The target is ribonuclease VapC from Jiangella.

Target sequence: MIIVDASVVAEALRDHTSGYMSVLMTGEAAAPAHVDAEVLSVLRGLVRGGHLKGEDLPAYVEALATAPIDRLDVPVLLSTAVTMFDNLSAYDALYVAAAMHHDARLATRDRGMAQIASRLGVPLVAVT

Starting antibody Fv, numbered sequentially along each chain: VH: QVQLQESGAELVRPGASVKLSCKASGYTFTEFLLNWVKQRPGQGLEWIGNIFPGDGGTNYNQKFKDKATLTVDKSSNTAYIQLSSPTSEDSAVYYCTRARNFRTYWGQGTTLTVSA VL: DIQLTQSPALMSASPGEKVTMTCSASSSGGLKYWYQQKPRSSPKPWIYLASNLASGVPARFSGSGSGTSYSLTISSMEAEDAATYYCQQDSSSSSTFGGGTKLELK

Co-folded model of the target and the binder:
């Protein structure tokens, strides 16, 4: 199992030839269910910033909805996630908590999340 | 058995660039961050930075941004720290460490002496 | 950066005495760790996540604290406990060490 965060998923959707799409296509990708809301937020920001055309959003949303990502229950992660609040946002803490709870590796583009996860013993996946 | 095997003691002249190494074994080198720590004689520990061997990504203490360059060779499971334009203030023991809660491992340290 | 201030910088204790040293952070945050270092040796993991003993650490040691105030306690000093102790924080952006507490046998 490889936990993927919104940074990995969003980049995979924007560049299908990237190593990020390869991570999704392994069949091992999973994320806490809030990942969908975070990716929508990233897509919204890209449209508002002029980096993505609004007319392309339906295709990105369909790709997100059909992406081979196992969505994990969030409630079981909450008690672990709160132990990290001095160091990570609630959103970021849930990805690390998921990796800890499921004894999984973590793929992220966020260096701060990677640093905390690695210190807590979560193996990281290199994505290039 | 996790091991971090550092290079031997170095004596260099001021300004002569130097590269210290840390060979990792007993774990998957590309999956965990590797940190470098400086300790001057009779002084405390200073974090220099870390590197993710999987992609070569680095994070530096701002104090060391223009002094230290962290690299890895994935084929040999070896991390490197290169010090630019060494001065007597760079004379110290340099540690590599894989920080992981109760499984944190430290190299034995490399003593660097920058002679006048 | 989170600054860590250790107190006292130097202390001594007789065998059997209770020893307490402190680590104060400039702000909350960071995962907290303690290391023991003896002369001519690398630091050894001692306490992780503020309160958990690393492997091989004697049960007379304990760690406590939260927020900005942390401590390491030895319930009964032994000669082998003479060393320098460092606290460390790891945050999402940086890592810092305290200045150390040197503990001497009296």
């Amino acid at each position: 199992m490889i936990i993927v965060d919104a940074s990995v998923v969003a980049e995979a959707l924007r560049d299908h030839t990237s190593g990020y799409m390869s991570v999704l296509m392994t069949g091992e990708a999973a994320a806490p269910a809030h990942v969908d809301a975070e990716v929508l937020s990233v897509l919204r920001g890209l449209v508002r910033g002029g980096h993505l055309k609004g007319e392309d959003l339906p295709a990105y949303v369909e790709a997100l909805a059909t992406a081979p990502i196992d969505r994990l229950d969030v409630p079981v992660l909450l008690s672990t996630a709160v132990t990290m609040f001095d160091n990570l946002s609630a959103y970021d803490a849930l990805y690390v908590a998921a990796a800890m709870h499921h004894d999984a590796r973590l793929a992220t583009r966020d260096r701060g999340m990677a640093q905390i996860a690695s210190r807590l013993g979560v193996p990281l996946v290199a994505v290039t | 058995q996790v091991q971090l095997q550092e290079s031997g003691a170095e004596l260099v002249r001021p300004g002569a660039s130097v590269k210290l190494s840390c060979k990792a074994s007993g774990y998957t080198f590309t999956e965990f961050l590797l940190n470098w720590v400086k300790q001057r004689p009779g002084q405390g520990l200073e974090w220099i930075g870390n590197i993710f061997p999987g992609d070569g990504g680095t994070n530096y203490n701002q104090k060391f941004k223009d002094k230290a360059t962290l690299t890895v060779d994935k084929s040999s499971n070896t991390a490197y720290i290169q010090l630019s334009s060494p001065t007597s203030e760079d004379s110290a023991v340099y540690y590599c460490t894989r920080a992981r809660n109760f499984r944190t491992y430290w190299g034995q340290g490399t003593t660097l002496t920058v002679s006048a | 950066d989170i600054q860590l201030t250790q107190s006292p910088a130097l202390m001594s204790a007789s065998p059997g005495e209770k020893v307490t040293m402190t680590c104060s952070a400039s702000s909350s945050g960071g995962l907290k760790y303690w290391y023991q270092q003896k002369p001519r040796s690398s630091p050894k993991p001692w306490i992780y996540l503020a309160s958990n003993l690393a492997s091989g650490v004697p049960a007379r040691f304990s760690g406590s604290g939260s927020g900005t105030s942390y401590s390491l306690t030895i319930s009964s000093m032994e000669a082998e406990d003479a060393a320098t102790y460092y606290c460390q924080q790891d945050s999402s952006s940086s890592s810092t060490f305290g200045g150390g507490t040197k503990l001497e046998l009296k």

All structures and binding effects described here are computed predictions, and none has been measured.

## Trial 1

With light-chain G30A+S91G+S94T in place, the binder is predicted to fall far short of the parent sequence, here the starting design. In the parent, the backbones of light-chain G30 and S91 hydrogen-bond to target N87 and Q115, respectively, while light-chain S94 only grazes Q115. The variant cannot be placed reliably on the target. Adding or removing glycine may alter the shapes these loops prefer, but the mutations cannot be judged separately. The parent stays.

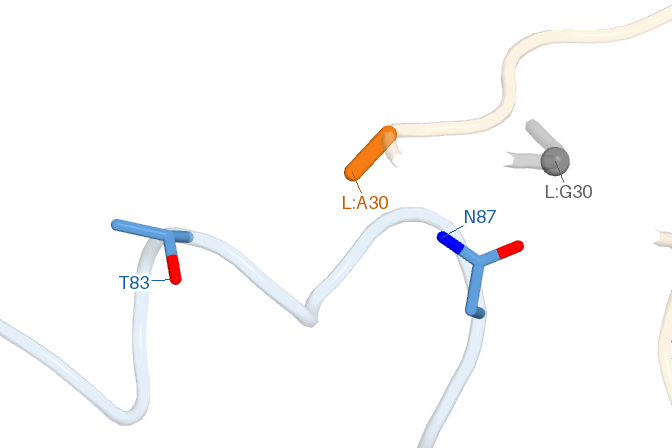
Light-chain G30A, overlaid on the parent's pose near target T83 and N87, with the old side chain gray, the new one orange and target residues blue. Here and below, any dashes link polar atoms that lie close in one sampled model; the text follows the consensus of the predictions, so the two can differ.

## Trial 2

Following heavy-chain R100H, the binder is expected to bind about as strongly as before. In CDR-H3, arginine rests against target G121 and hydrogen-bonds to its backbone. Histidine only brushes target R119 and G121, and light-chain L49 loses contact with target L120. The arginine side chain therefore seems dispensable, but the mutation is not adopted.

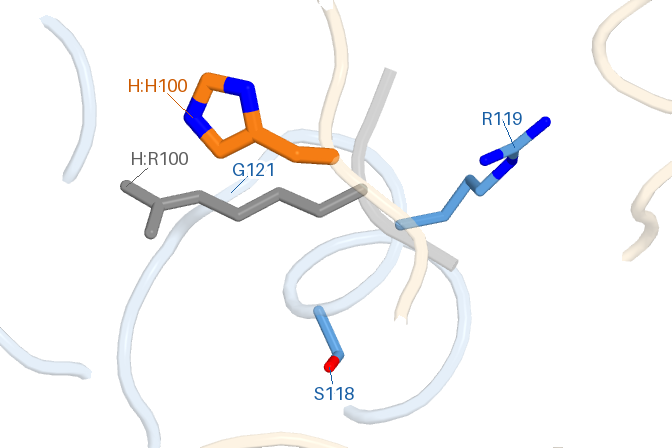
Heavy-chain R100H beside target S118, R119 and G121.

## Trial 3

For heavy-chain L33V with light-chain G29P+Y33R, the computed verdict is strongly detrimental. In the parent, heavy-chain L33 lies against target Q115 and S118, light-chain G29 skims target D86 and N87, and light-chain Y33 packs against and hydrogen-bonds to target R119. No dependable binding geometry emerges for the variant. Placing another positive charge beside R119 is one plausible cause. The parent is retained.

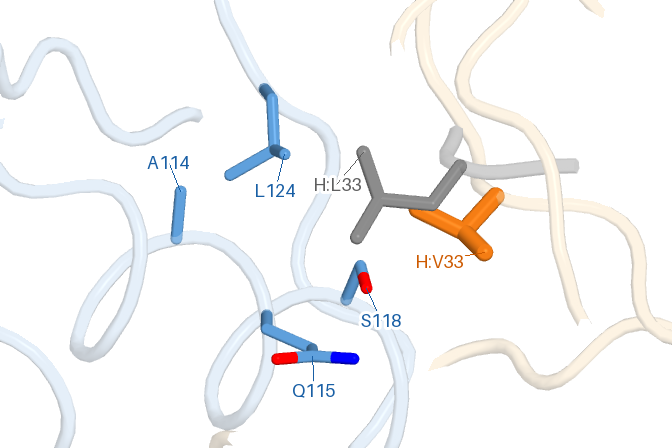
Heavy-chain L33V with target A114, Q115, S118 and L124.

## Trial 4

With heavy-chain F52L+G57W+R100H in place, the binder is predicted to outperform the parent sequence. In CDR-H2, G57 has no stable target contact, whereas tryptophan reaches target R109, R111 and A114. Its broad ring plausibly suits the flat guanidinium groups and aliphatic stems of the arginines. Heavy-chain L52 keeps target L124 but gives up V125 and A126, and heavy-chain H100 touches target G121 without the former hydrogen bond.

Heavy-chain D55 gains a hydrogen bond to the target V127 backbone and heavy-chain T104 bonds to target R119, while some bonds to target Q115 disappear. Since R100H alone is neutral, the gain probably involves the CDR-H2 pair, though neither is isolated. All three mutations carry forward.

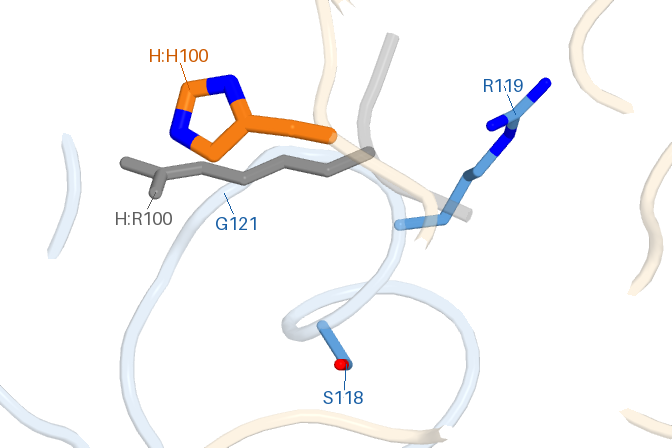
Heavy-chain R100H near target S118, R119 and G121.

## Trial 5

Following heavy-chain D55E with light-chain Y33R, predicted binding is weaker. The longer glutamate keeps the bond to the target V127 backbone and adds one to T128. Light-chain R33 bonds to the backbone of target R119 but loses the packing that tyrosine supplies, and heavy-chain N101 and T104 also lose their bonds to R119. Disruption around this arginine may outweigh the added bond. Neither mutation is kept.

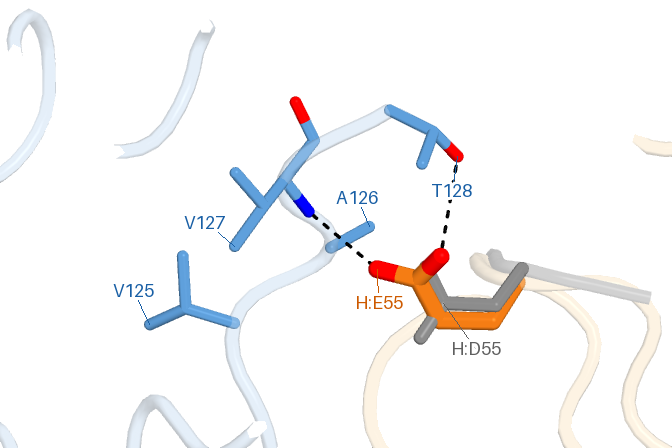
Heavy-chain D55E alongside target V125, A126, V127 and T128.

## Trial 6

The light-chain G30A+Y33D variant is computed to be highly detrimental. Alanine preserves the backbone bond to target N87, while aspartate exchanges tyrosine's packing and hydrogen bond with target R119 for a salt bridge. Some packing is gained elsewhere, but heavy-chain N50 and N101 lose their bonds to target Q115 and R119, respectively. A complementary charge may be a poor substitute for the ring, although G30A could contribute too. The parent stands.

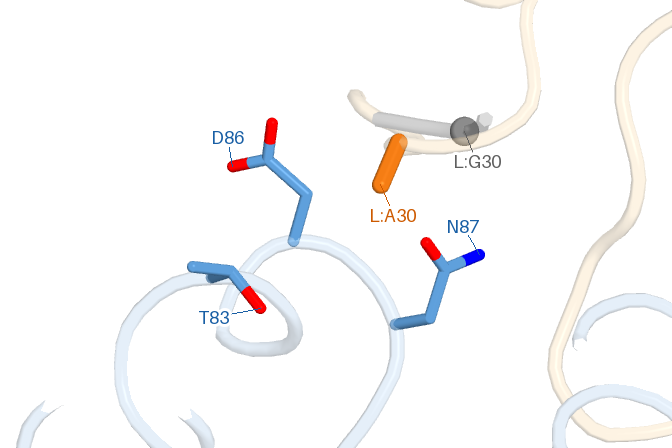
Light-chain G30A near target T83, D86 and N87.

## Trial 7

With heavy-chain E31Y+N101S and light-chain L31M in place, the modelled binder underperforms the parent sequence by a wide margin. In CDR-H1, tyrosine keeps the backbone pairing with target L124 but replaces the salt bridge to target R105 with a hydrogen bond and packing. Heavy-chain S101 preserves the contacts with target R119 and L120, as does light-chain M31, which also reaches target I116. Heavy-chain D55 loses its bond to target V127. The missing charge pair is a reasonable but unproven explanation. All three mutations are dropped.

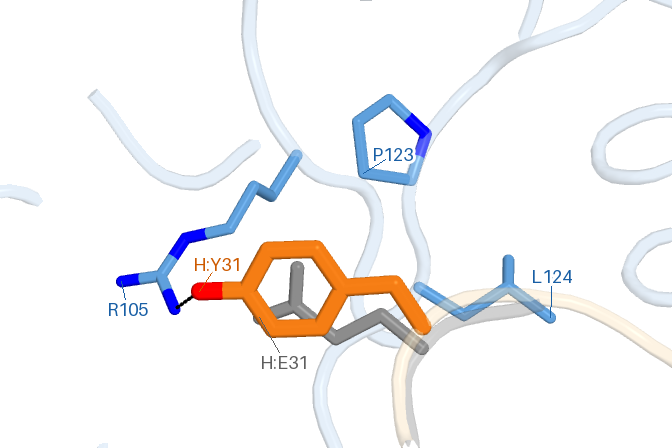
Heavy-chain E31Y with target R105, P123 and L124.

## Trial 8

Following heavy-chain L33Y with light-chain S93Y, the binder is predicted to bind more strongly. Heavy-chain Y33 retains leucine's contacts with target Q115 and S118 and extends to A114 and L124, spanning the helix and the adjacent loop. Light-chain Y93 lightly brushes target G112 and Q115, where serine makes no lasting contact. Heavy-chain N59 regains its bond to target Q115, and light-chain L49 returns to target L120. The wider coverage by heavy-chain Y33 seems the likelier contributor, but the effects are not separated. Both mutations join the parent sequence.

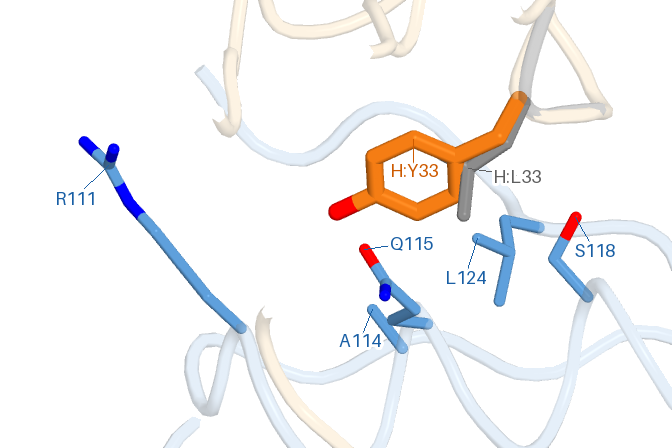
Heavy-chain L33Y among target R111, A114, Q115, S118 and L124.

## Trial 9

For heavy-chain Y33M with light-chain S92L, the prediction is a large loss. Methionine still touches target A114 and S118 but no longer Q115 or L124. In CDR-L3, leucine stays against target G112 but lacks the hydroxyl for serine's bond to the target N87 backbone. Heavy-chain D55 also releases target A126 to T128. Reduced packing and lost polar contacts may both matter. The parent is unchanged.

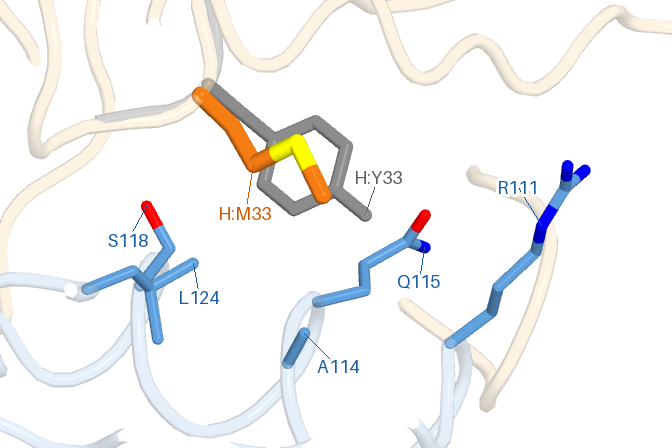
Heavy-chain Y33M with target R111, A114, Q115, S118 and L124.

## Trial 10

With heavy-chain E31V+H100N and light-chain S92D in place, the binder is expected to do far worse than the parent sequence. Its placement is too uncertain to assign contacts. In the parent, heavy-chain E31 pairs with target R105, heavy-chain H100 contacts target R119 and G121, and light-chain S92 contacts target N87 and G112. Valine cannot form the R105 salt bridge, echoing trial 7, though any of the mutations could be responsible. None is kept.

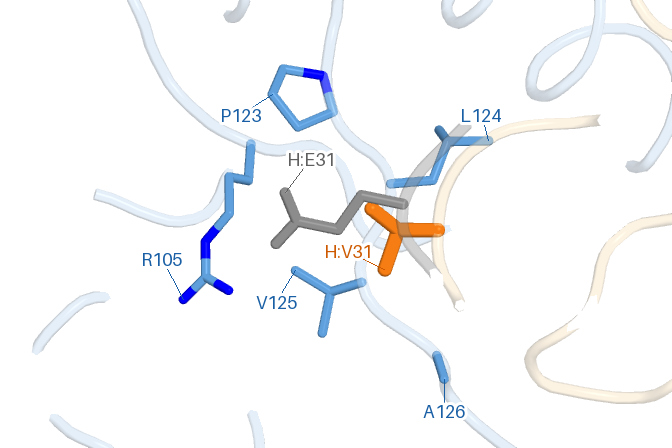
Heavy-chain E31V, overlaid on the parent's pose, with target R105 and P123 to A126.

## Trial 11

Following heavy-chain F32Y+D55N+W57E, computed binding weakens. Heavy-chain Y32 keeps target G121 and P123 but loses V122. Heavy-chain N55 still touches target A126, without aspartate's bonds to V127 and T128. Heavy-chain E57 forms a salt bridge with target R111 but gives up R109 and A114, and CDR-H3 loses backbone bonds to target R119. The new charge pair apparently fails to offset these losses, and the parent remains.

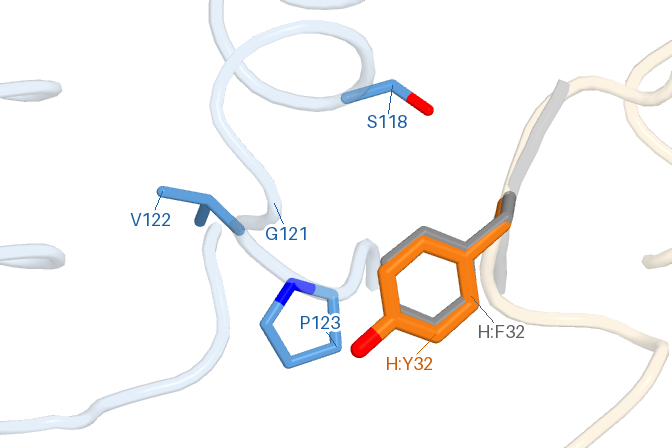
Heavy-chain F32Y beside target S118, G121, V122 and P123.

## Trial 12

The variant carrying heavy-chain Y33D and light-chain L31V is predicted to be severely impaired. In the parent, the tyrosine covers target A114, Q115, S118 and L124, and the leucine covers target I116, R119 and L120. The variant has no trustworthy pose to compare. Both side chains shrink, and aspartate would bring a charge onto a partly nonpolar surface, which may explain the result. Both mutations are discarded.

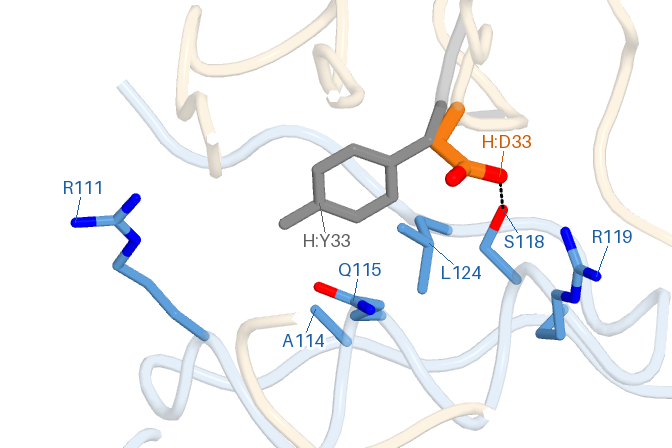
Heavy-chain Y33D with target R111, A114, Q115, S118, R119 and L124.

## Trial 13

With heavy-chain F32W in place, the binder surpasses the parent sequence in the prediction. Tryptophan lies against target G121, V122 and P123, just as phenylalanine does, while neighboring heavy-chain Y33 loses its backbone bond to target S118. These contacts do not explain the gain, though the larger ring may cover the same loop more fully. F32W carries forward.

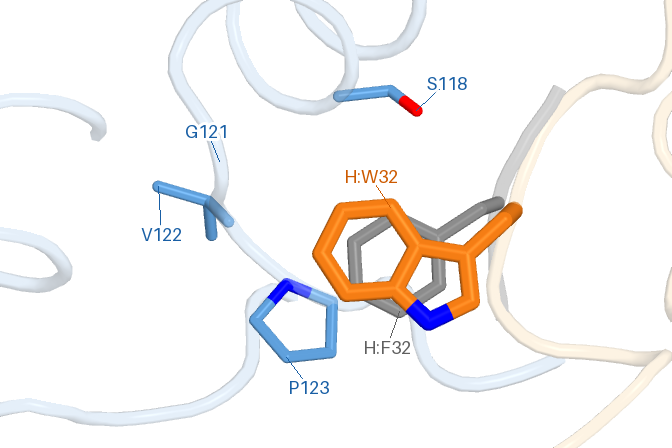
Heavy-chain F32W beside target S118, G121, V122 and P123.

## Trial 14

Following heavy-chain D55F with light-chain G30Q+D90E, the binder is expected to bind more weakly. Phenylalanine packs against target V125 and A126 but cannot reproduce aspartate's hydrogen bonds to V127 and T128. Light-chain Q30 loses the backbone bond to target N87, while light-chain E90 preserves the salt bridge to target R119. The lost bonds at the edges of the site plausibly outweigh contacts gained elsewhere with target D110, S118 and R119. The parent is retained.

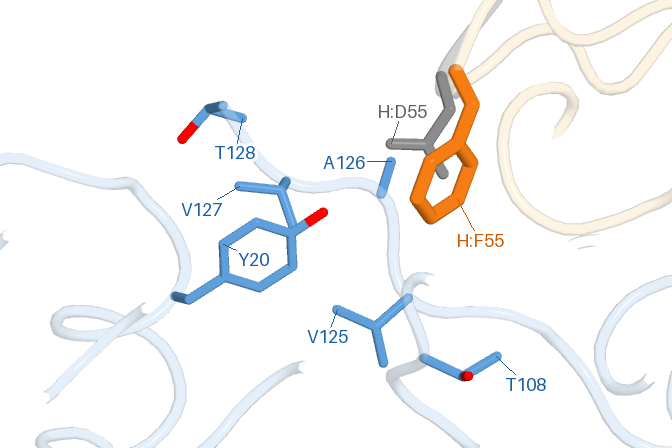
Heavy-chain D55F with target Y20, T108 and V125 to T128.

## Trial 15

For light-chain L31N, the computed verdict is detrimental. This CDR-L1 leucine sits against target I116, R119 and L120, whereas asparagine makes only glancing contact with target N87 and L120. As the sole mutation, it suggests that this face of the helix needs a hydrophobic partner. Leucine stays.

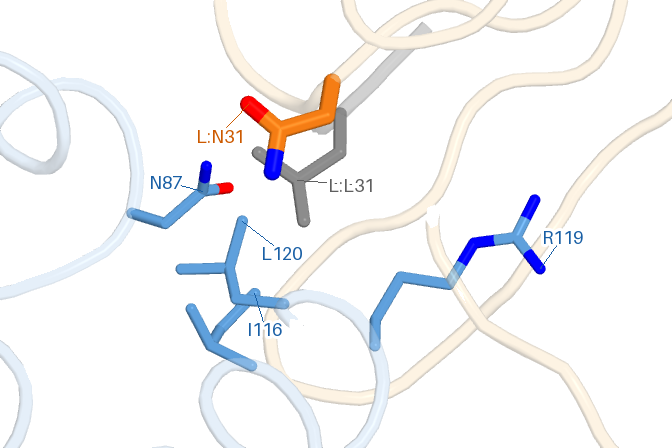
Light-chain L31N near target N87, I116, R119 and L120.

## Trial 16

With light-chain G29S in place, the binder is predicted to roughly match the parent sequence. Glycine skims target D86 and N87, while serine hydrogen-bonds to the D86 backbone, and light-chain L31 gains contact with N87. A bond at the rim may add little because water can satisfy the same groups. The mutation is not adopted.

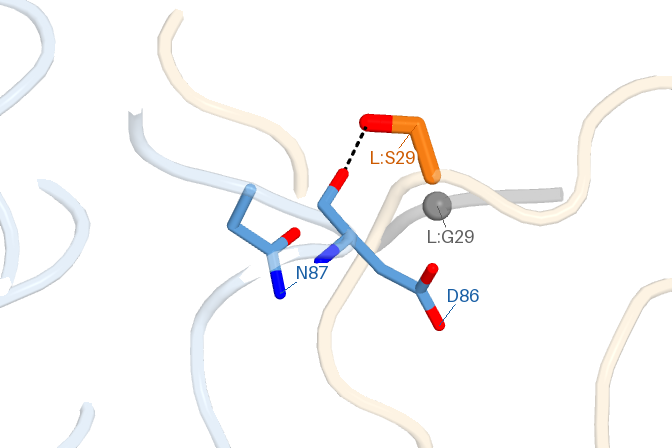
Light-chain G29S beside target D86 and N87.

## Trial 17

Following heavy-chain Y33R, modelled binding is much weaker. Arginine hydrogen-bonds to target Q115 but loses the ring's packing across A114, Q115, S118 and L124. Heavy-chain D55 also loses its bonds to target V127 and T128. A flexible, charged side chain appears unable to replace tyrosine's broad surface, consistent with the methionine and aspartate variants. The parent stands.

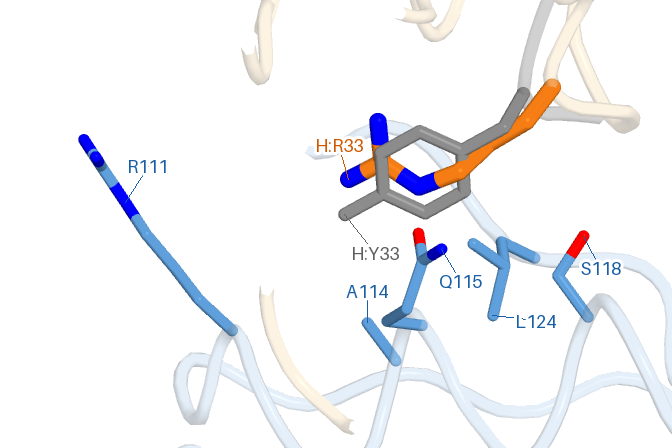
Heavy-chain Y33R among target R111, A114, Q115, S118 and L124.

## Final design

The best design comes from trial 13 and carries heavy-chain F32W+L33Y+F52L+G57W+R100H with light-chain S93Y. It is predicted to bind far better than the starting design, and its interface is modelled with confidence.

Final sequence: VH: QVQLQESGAELVRPGASVKLSCKASGYTFTEWYLNWVKQRPGQGLEWIGNILPGDGWTNYNQKFKDKATLTVDKSSNTAYIQLSSPTSEDSAVYYCTRAHNFRTYWGQGTTLTVSA VL: DIQLTQSPALMSASPGEKVTMTCSASSSGGLKYWYQQKPRSSPKPWIYLASNLASGVPARFSGSGSGTSYSLTISSMEAEDAATYYCQQDSSYSSTFGGGTKLELK

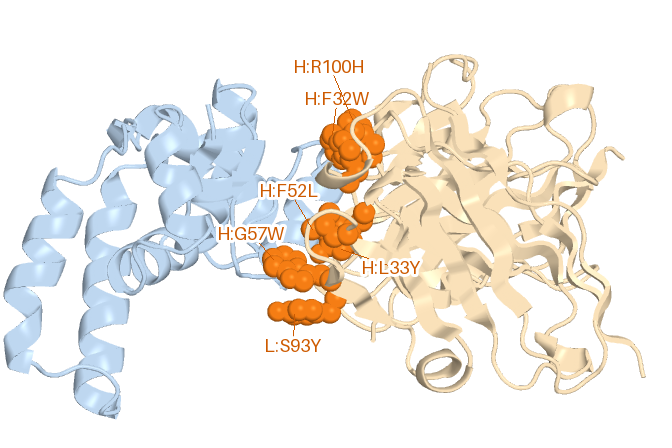
The whole final complex, with the target pale blue, the binder pale orange and side chains that differ from the start as orange spheres.

## What this target wants

The predictions favor broad aromatic side chains along the target's C-terminal helix and flanking loops. Heavy-chain W32 covers target G121 to P123, and heavy-chain Y33 spans target A114, Q115, S118 and L124. Single mutations support both, along with hydrophobic light-chain L31 against target I116 and L120. Heavy-chain W57 and light-chain Y93 pack near target R111 in the final design, but each arrives with other mutations, so their individual value is less certain.

The favored designs also keep their polar anchors. Target R119 is enclosed by CDR-H3 and light-chain Y33, Y35, Q88 and acidic D90. Heavy-chain E31 pairs with target R105, heavy-chain N50 and N59 bond to target Q115, and heavy-chain D55 bonds to target V127 and T128.

The predictions argue against replacing heavy-chain Y33 with a charged side chain or light-chain L31 with a polar one. Combined mutations also caution against charge of either sign at light-chain position 33, replacing light-chain G30, or removing the acids at heavy-chain positions 31 and 55. An added hydrogen bond or salt bridge is a poor predicted trade here when it costs broad packing.